Scientist: The target is a bacterial SCP2 domain-containing protein: MTTTTDTESAVAEFRRLSDSDPEIQAHGRYFSCSFLWDMEEKTFLFRMHRGKIEELVVDPGPLEGYDFAVRASADTWREFGRPVPAPMFHGIWAATFRRDMRLEGDLLVLMQNLRCVTRQIELLRTTGPLV

The starting binder is: NREIEELIKAQIRRYYLEELKPYLGGKELEFDEEDARAMKKWLHKRYPSVSKERIRELAEEVVKEINQ

Colleague: All structures and binding outcomes here come from computed predictions, not measurements.

Scientist: The first candidate is Q11I, in the binder's first helix. What does Q11 touch, and what happens?

Colleague: The starting binder has no reliable placement, so Q11 has no contacts to assign. Predicted binding is far stronger with Q11I, which becomes the working design. I11 rests against target W93 and M111, a greasy patch that probably suits isoleucine better than a polar amide.

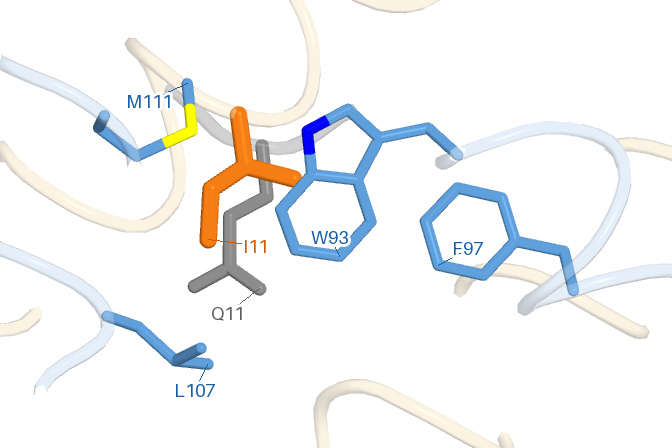
Q11I, with the old side chain gray, the new one orange, and target W93, F97, L107 and M111 blue. Each close-up shows one of several predicted models, with close polar atoms joined by dashes; the text counts only contacts that most of the models share.

Scientist: Along that helix, R14 touches target M111 and L114. What about R14V?

Colleague: It scores above the working design and is kept. Valine retains both contacts and adds target W93, while binder L20 and L43 gain target M88 and F97, respectively. Removing a long, charged side chain from this nonpolar surface plausibly helps.

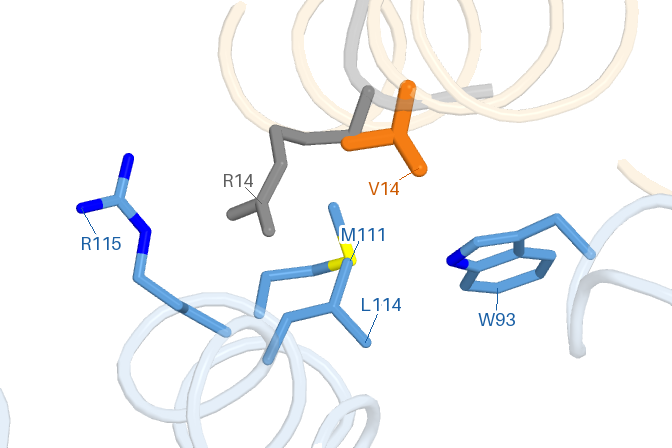
R14V beside target W93, M111, L114 and R115.

Scientist: Y23, also in the first helix, lies against target P87 and H90. How does Y23W fare?

Colleague: Predicted binding is about the same, so tyrosine stays. Tryptophan touches only H90, and its larger ring apparently adds nothing.

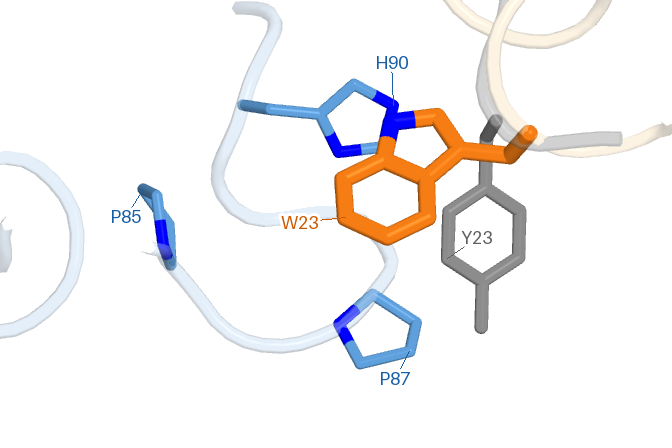
Y23W near target P85, P87 and H90.

Scientist: And Y15H? That first-helix tyrosine meets target W93, A94 and F97.

Colleague: It roughly ties in silico and is not adopted. Histidine keeps A94 and F97 but loses W93, and several other contacts shift. A smaller ring seems sufficient here.

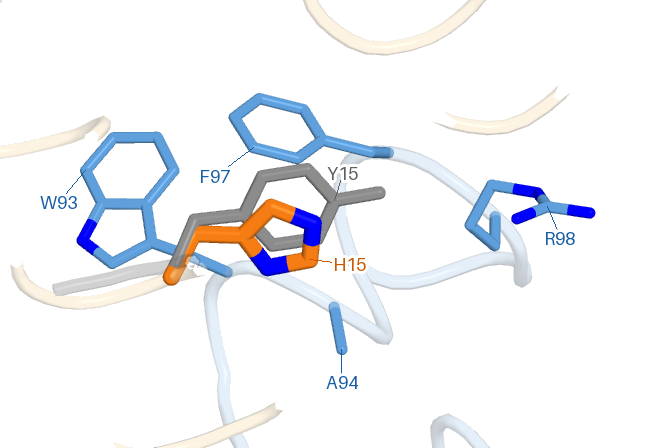
Y15H with target W93, A94, F97 and R98.

Scientist: What does I11M do, where isoleucine sits on target W93 and M111?

Colleague: Predicted binding is weaker, so I11 remains. Methionine keeps both partners and reaches target L107, but binder V14 loses target M111, and binder L43 loses target F97. The stiffer, branched isoleucine may seat its neighbours better.

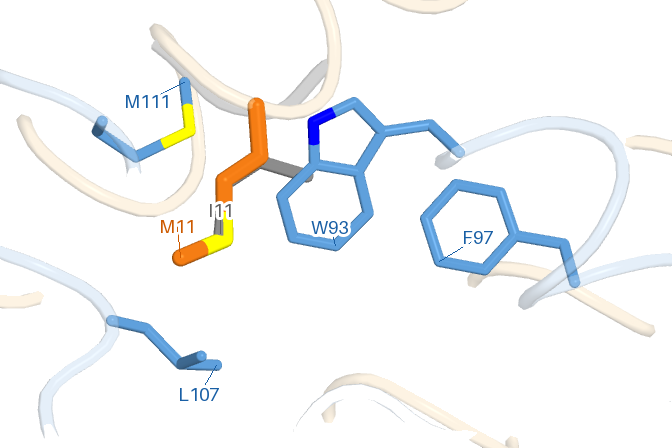
I11M among target W93, F97, L107 and M111.

Scientist: In the binder's second helix, L43 touches target F97. What about L43Y?

Colleague: It scores far below the working design and is dropped. Tyrosine still meets F97, but binder L7 loses target L108 and M111, and binder V14 loses target W93. The extra bulk may shift how the first helix lies.

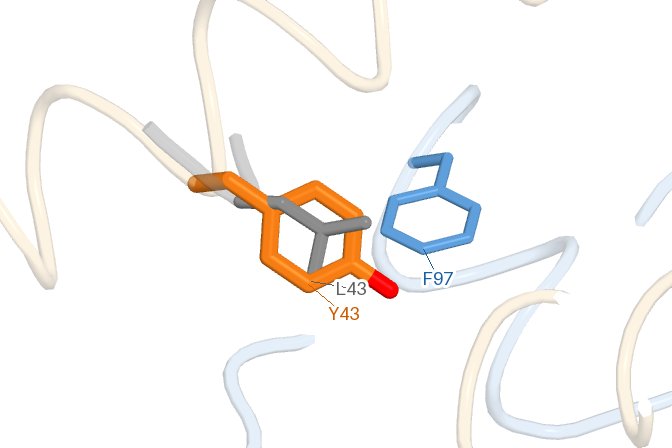
L43Y next to target F97.

Scientist: Back at binder Y23, against target P87 and H90, how does Y23F compare?

Colleague: It scores about level, leaving the working design as it is. Phenylalanine preserves both contacts, suggesting that the hydroxyl is dispensable.

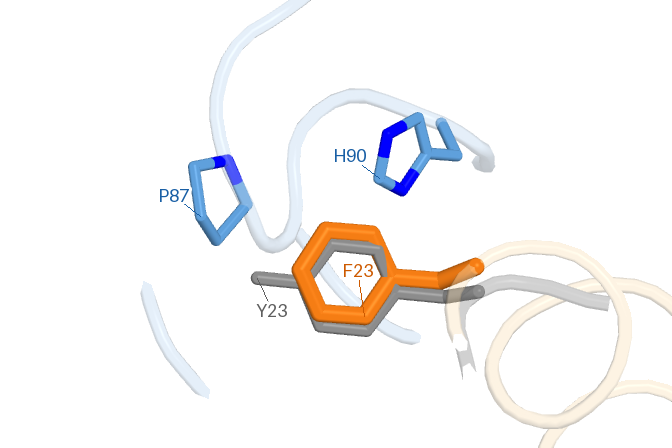
Y23F alongside target P87 and H90.

Scientist: Next is V14H+M39Q+A59V. V14 touches target W93, M111 and L114, second-helix M39 touches target F97, and third-helix A59 has no consistent target partner.

Colleague: Predicted binding is essentially unchanged, and none is carried forward. H14 and Q39 keep the old contacts, V59 stays off the interface, and binder L20 loses target M88. Some polarity seems tolerable at 14 and 39, though the effects could offset each other.

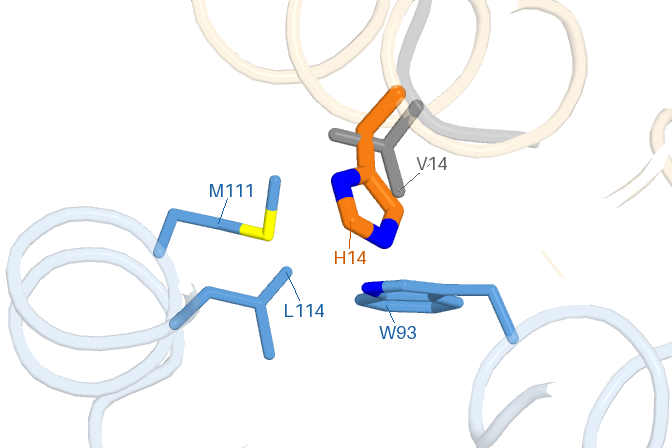
V14H with target W93, M111 and L114.

Scientist: What about I11T+V14K+Y15E? All three old residues touch target W93. I11 and V14 also meet target M111, V14 reaches L114, and Y15 covers A94 and F97.

Colleague: It underperforms by a wide margin in silico and is set aside. The binder no longer has a dependable placement. Putting polar and charged groups along a hydrophobic face is a likely cause, but no single change can be blamed.

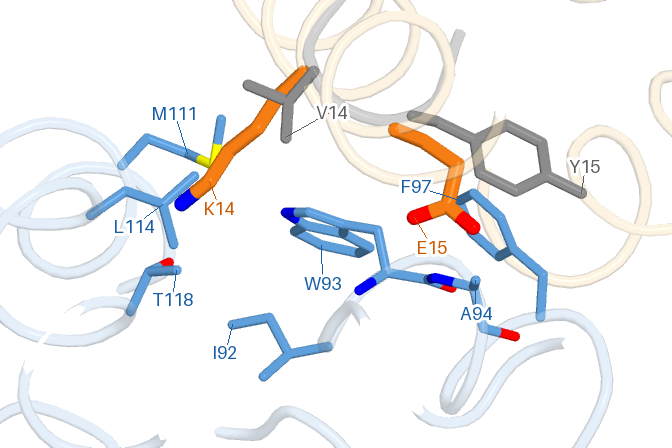
Y15E+V14K laid onto the earlier design's pose, with target residues including W93, F97, M111 and L114.

Scientist: And I11L+Y23I+A38W? I11 contacts target W93 and M111, Y23 contacts target P87 and H90, and second-helix A38 contacts target F97.

Colleague: Predicted binding is far weaker, so the working design stands. The arrangement is too uncertain for contacts to explain why. Tryptophan might crowd the space alanine occupies, or leucine might fit poorly at 11, but neither is tested alone.

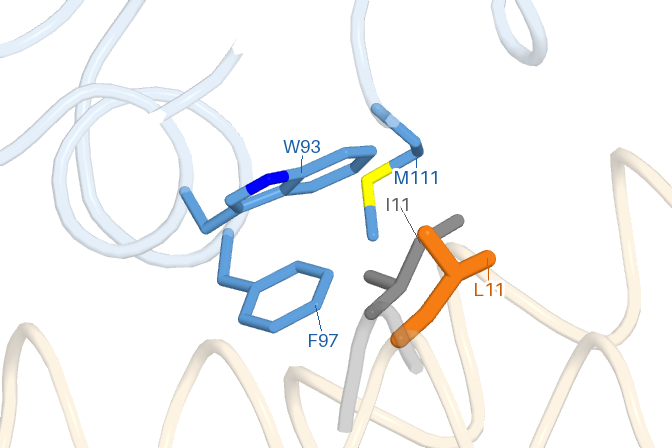
I11L near target W93, F97 and M111.

Scientist: Y23V removes the binder's ring beside target P87 and H90. What follows?

Colleague: The prediction hardly moves, and Y23 is retained. Valine touches only H90, so neither the ring nor the P87 contact appears essential.

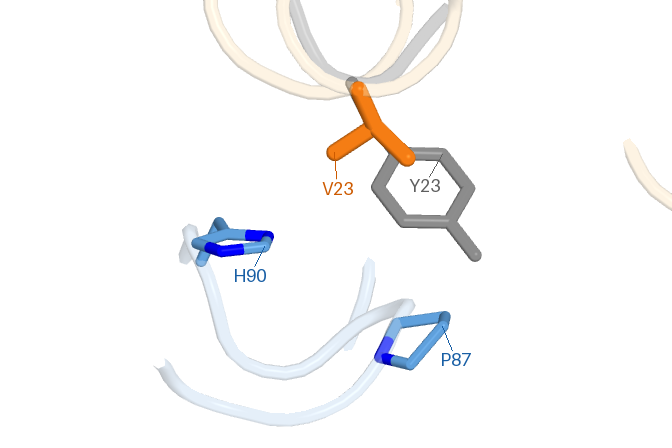
Y23V beside target P87 and H90.

Scientist: First-helix A10 only grazes target M111. How does A10M do?

Colleague: It matches the working design in silico, more or less, and is not taken up. Methionine makes fuller contact with M111, showing that an added contact need not improve the prediction.

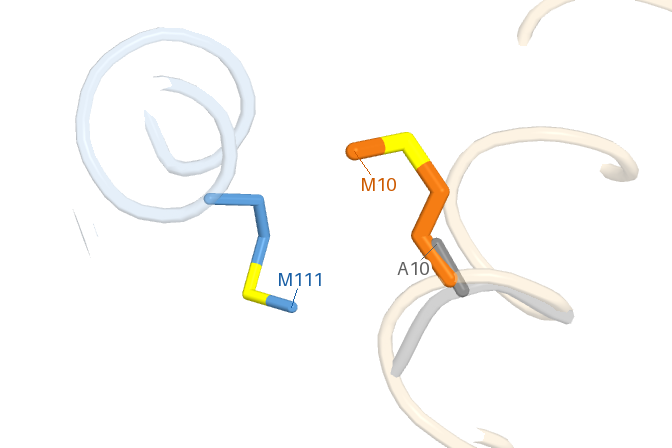
A10M next to target M111.

Scientist: E19, in the first helix, rests on target G91 and W93 and hydrogen-bonds to the backbone of target I92, W93 and A94. What about E19Q?

Colleague: Predicted binding is similar, and E19 stays. Glutamine gives up those interactions and touches target M88, which binder L20 loses. Meanwhile, binder I11 gains target F97, and binder Y15 touches and hydrogen-bonds to target R98. These gains may compensate.

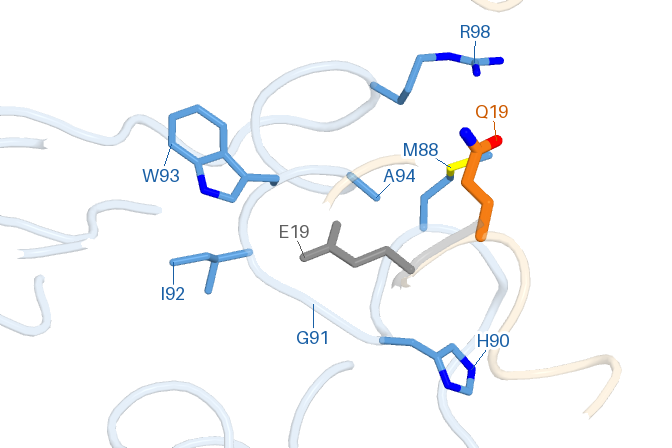
E19Q with target M88, H90, G91, I92, W93, A94 and R98.

Scientist: Consider A10K+I11Y+L43A. A10 brushes target M111, I11 meets target W93 and M111, and L43 meets target F97.

Colleague: That candidate scores far below the working design and is discarded. K10 touches M111 and Y11 adds target L107, but A43 no longer holds F97. Binder L7 and L20 also lose target M111 and M88, respectively. Too much bulk at 11 and too little at 43 could both contribute.

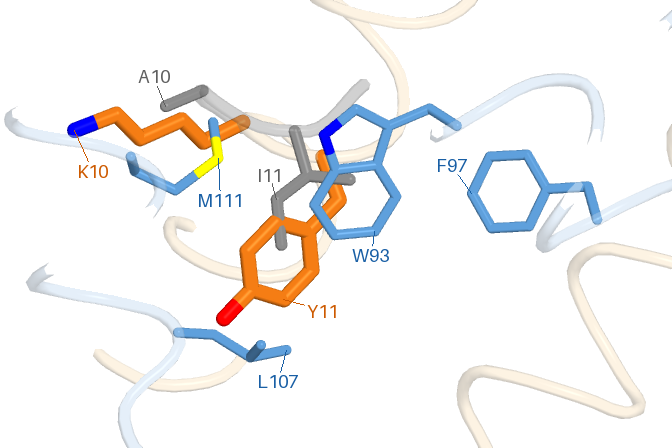
I11Y+A10K among target W93, F97, L107 and M111.

Scientist: What of Y15E+E34D+W42N? Y15 covers target W93, A94 and F97. In the second helix, E34 forms a salt bridge with target R98, and W42 spans target W93, T96, F97 and L107.

Colleague: Predicted binding is much weaker, and none is kept. No trustworthy bound arrangement emerges. Losing two aromatic side chains probably strips away hydrophobic packing, although the shorter acid at 34 may also matter.

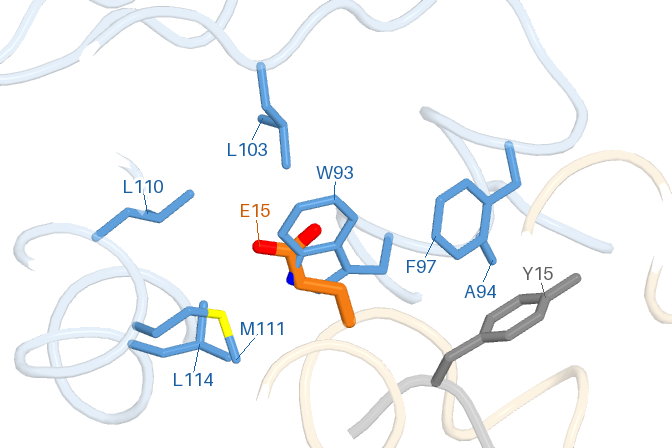
Y15E laid onto the earlier design's pose, with target residues including W93, A94 and F97.

Scientist: How about V14H+Y23L+F31V? V14 touches target W93, M111 and L114, Y23 touches target P87 and H90, and F31, in a binder loop, makes no lasting target contact.

Colleague: It outperforms the working design in silico and replaces it. H14 keeps W93 and L114, L23 keeps H90, and V31 stays off the interface. The contacts don't explain the gain, and no single change earns the credit, especially as V14H also appears in a candidate that ties.

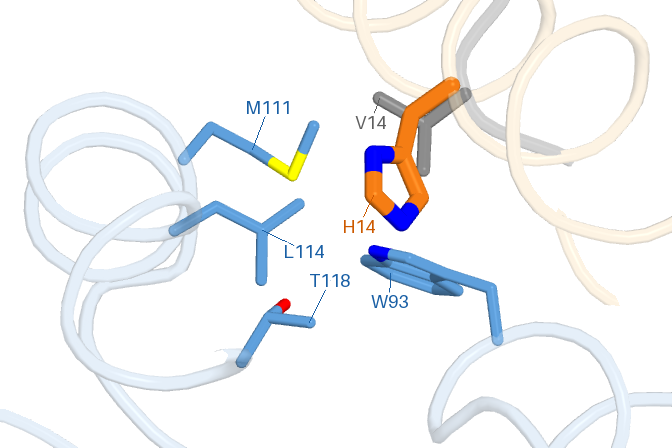
V14H beside target W93, M111, L114 and T118.

Scientist: Which design ranks best overall?

Colleague: That one, carrying Q11I+R14H+Y23L+F31V relative to the start. Its interface is confidently modelled, and its predicted binding is far stronger than the starting binder's. Its sequence is: NREIEELIKAIIRHYYLEELKPLLGGKELEVDEEDARAMKKWLHKRYPSVSKERIRELAEEVVKEINQ

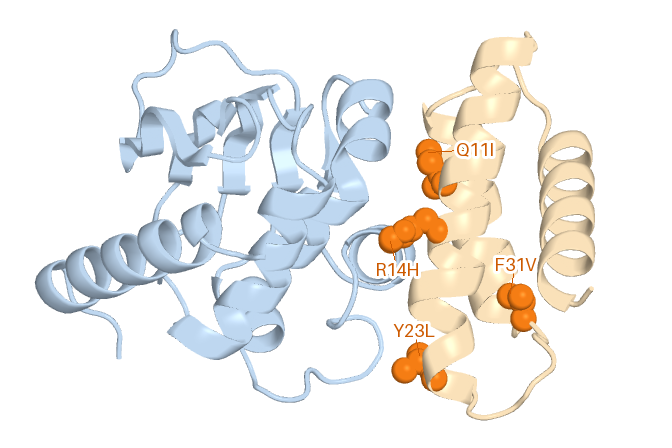
The final complex, with the target pale blue, the binder pale orange and side chains that differ from the start as orange spheres.

Scientist: So what does this target want from a binder?

Colleague: The predictions favor hydrophobic cover over target W93, F97, L107 and M111. The binder's first helix supplies L7, I11 and Y15, and its second supplies A38, M39, W42 and L43. Shape matters most clearly at 11 and 43, where isoleucine beats glutamine and methionine, and leucine beats tyrosine. Position 14 suits valine or histidine, 15 accepts either ring tried, and 23 tolerates varied hydrophobic side chains.

Polar contacts border that patch in the model. Binder E19 hydrogen-bonds to the target backbone at I92 through A94, though glutamine does about as well. Binder D35 pairs with target R98, and binder R46 bonds to the backbone of target G105, but neither is tested by a change.

The predictions argue against arginine at 14 and extra bulk at 43. With less certainty, because the changes come in groups, they also disfavor charge at 15, a large residue at 38, and shrinking W42 or L43.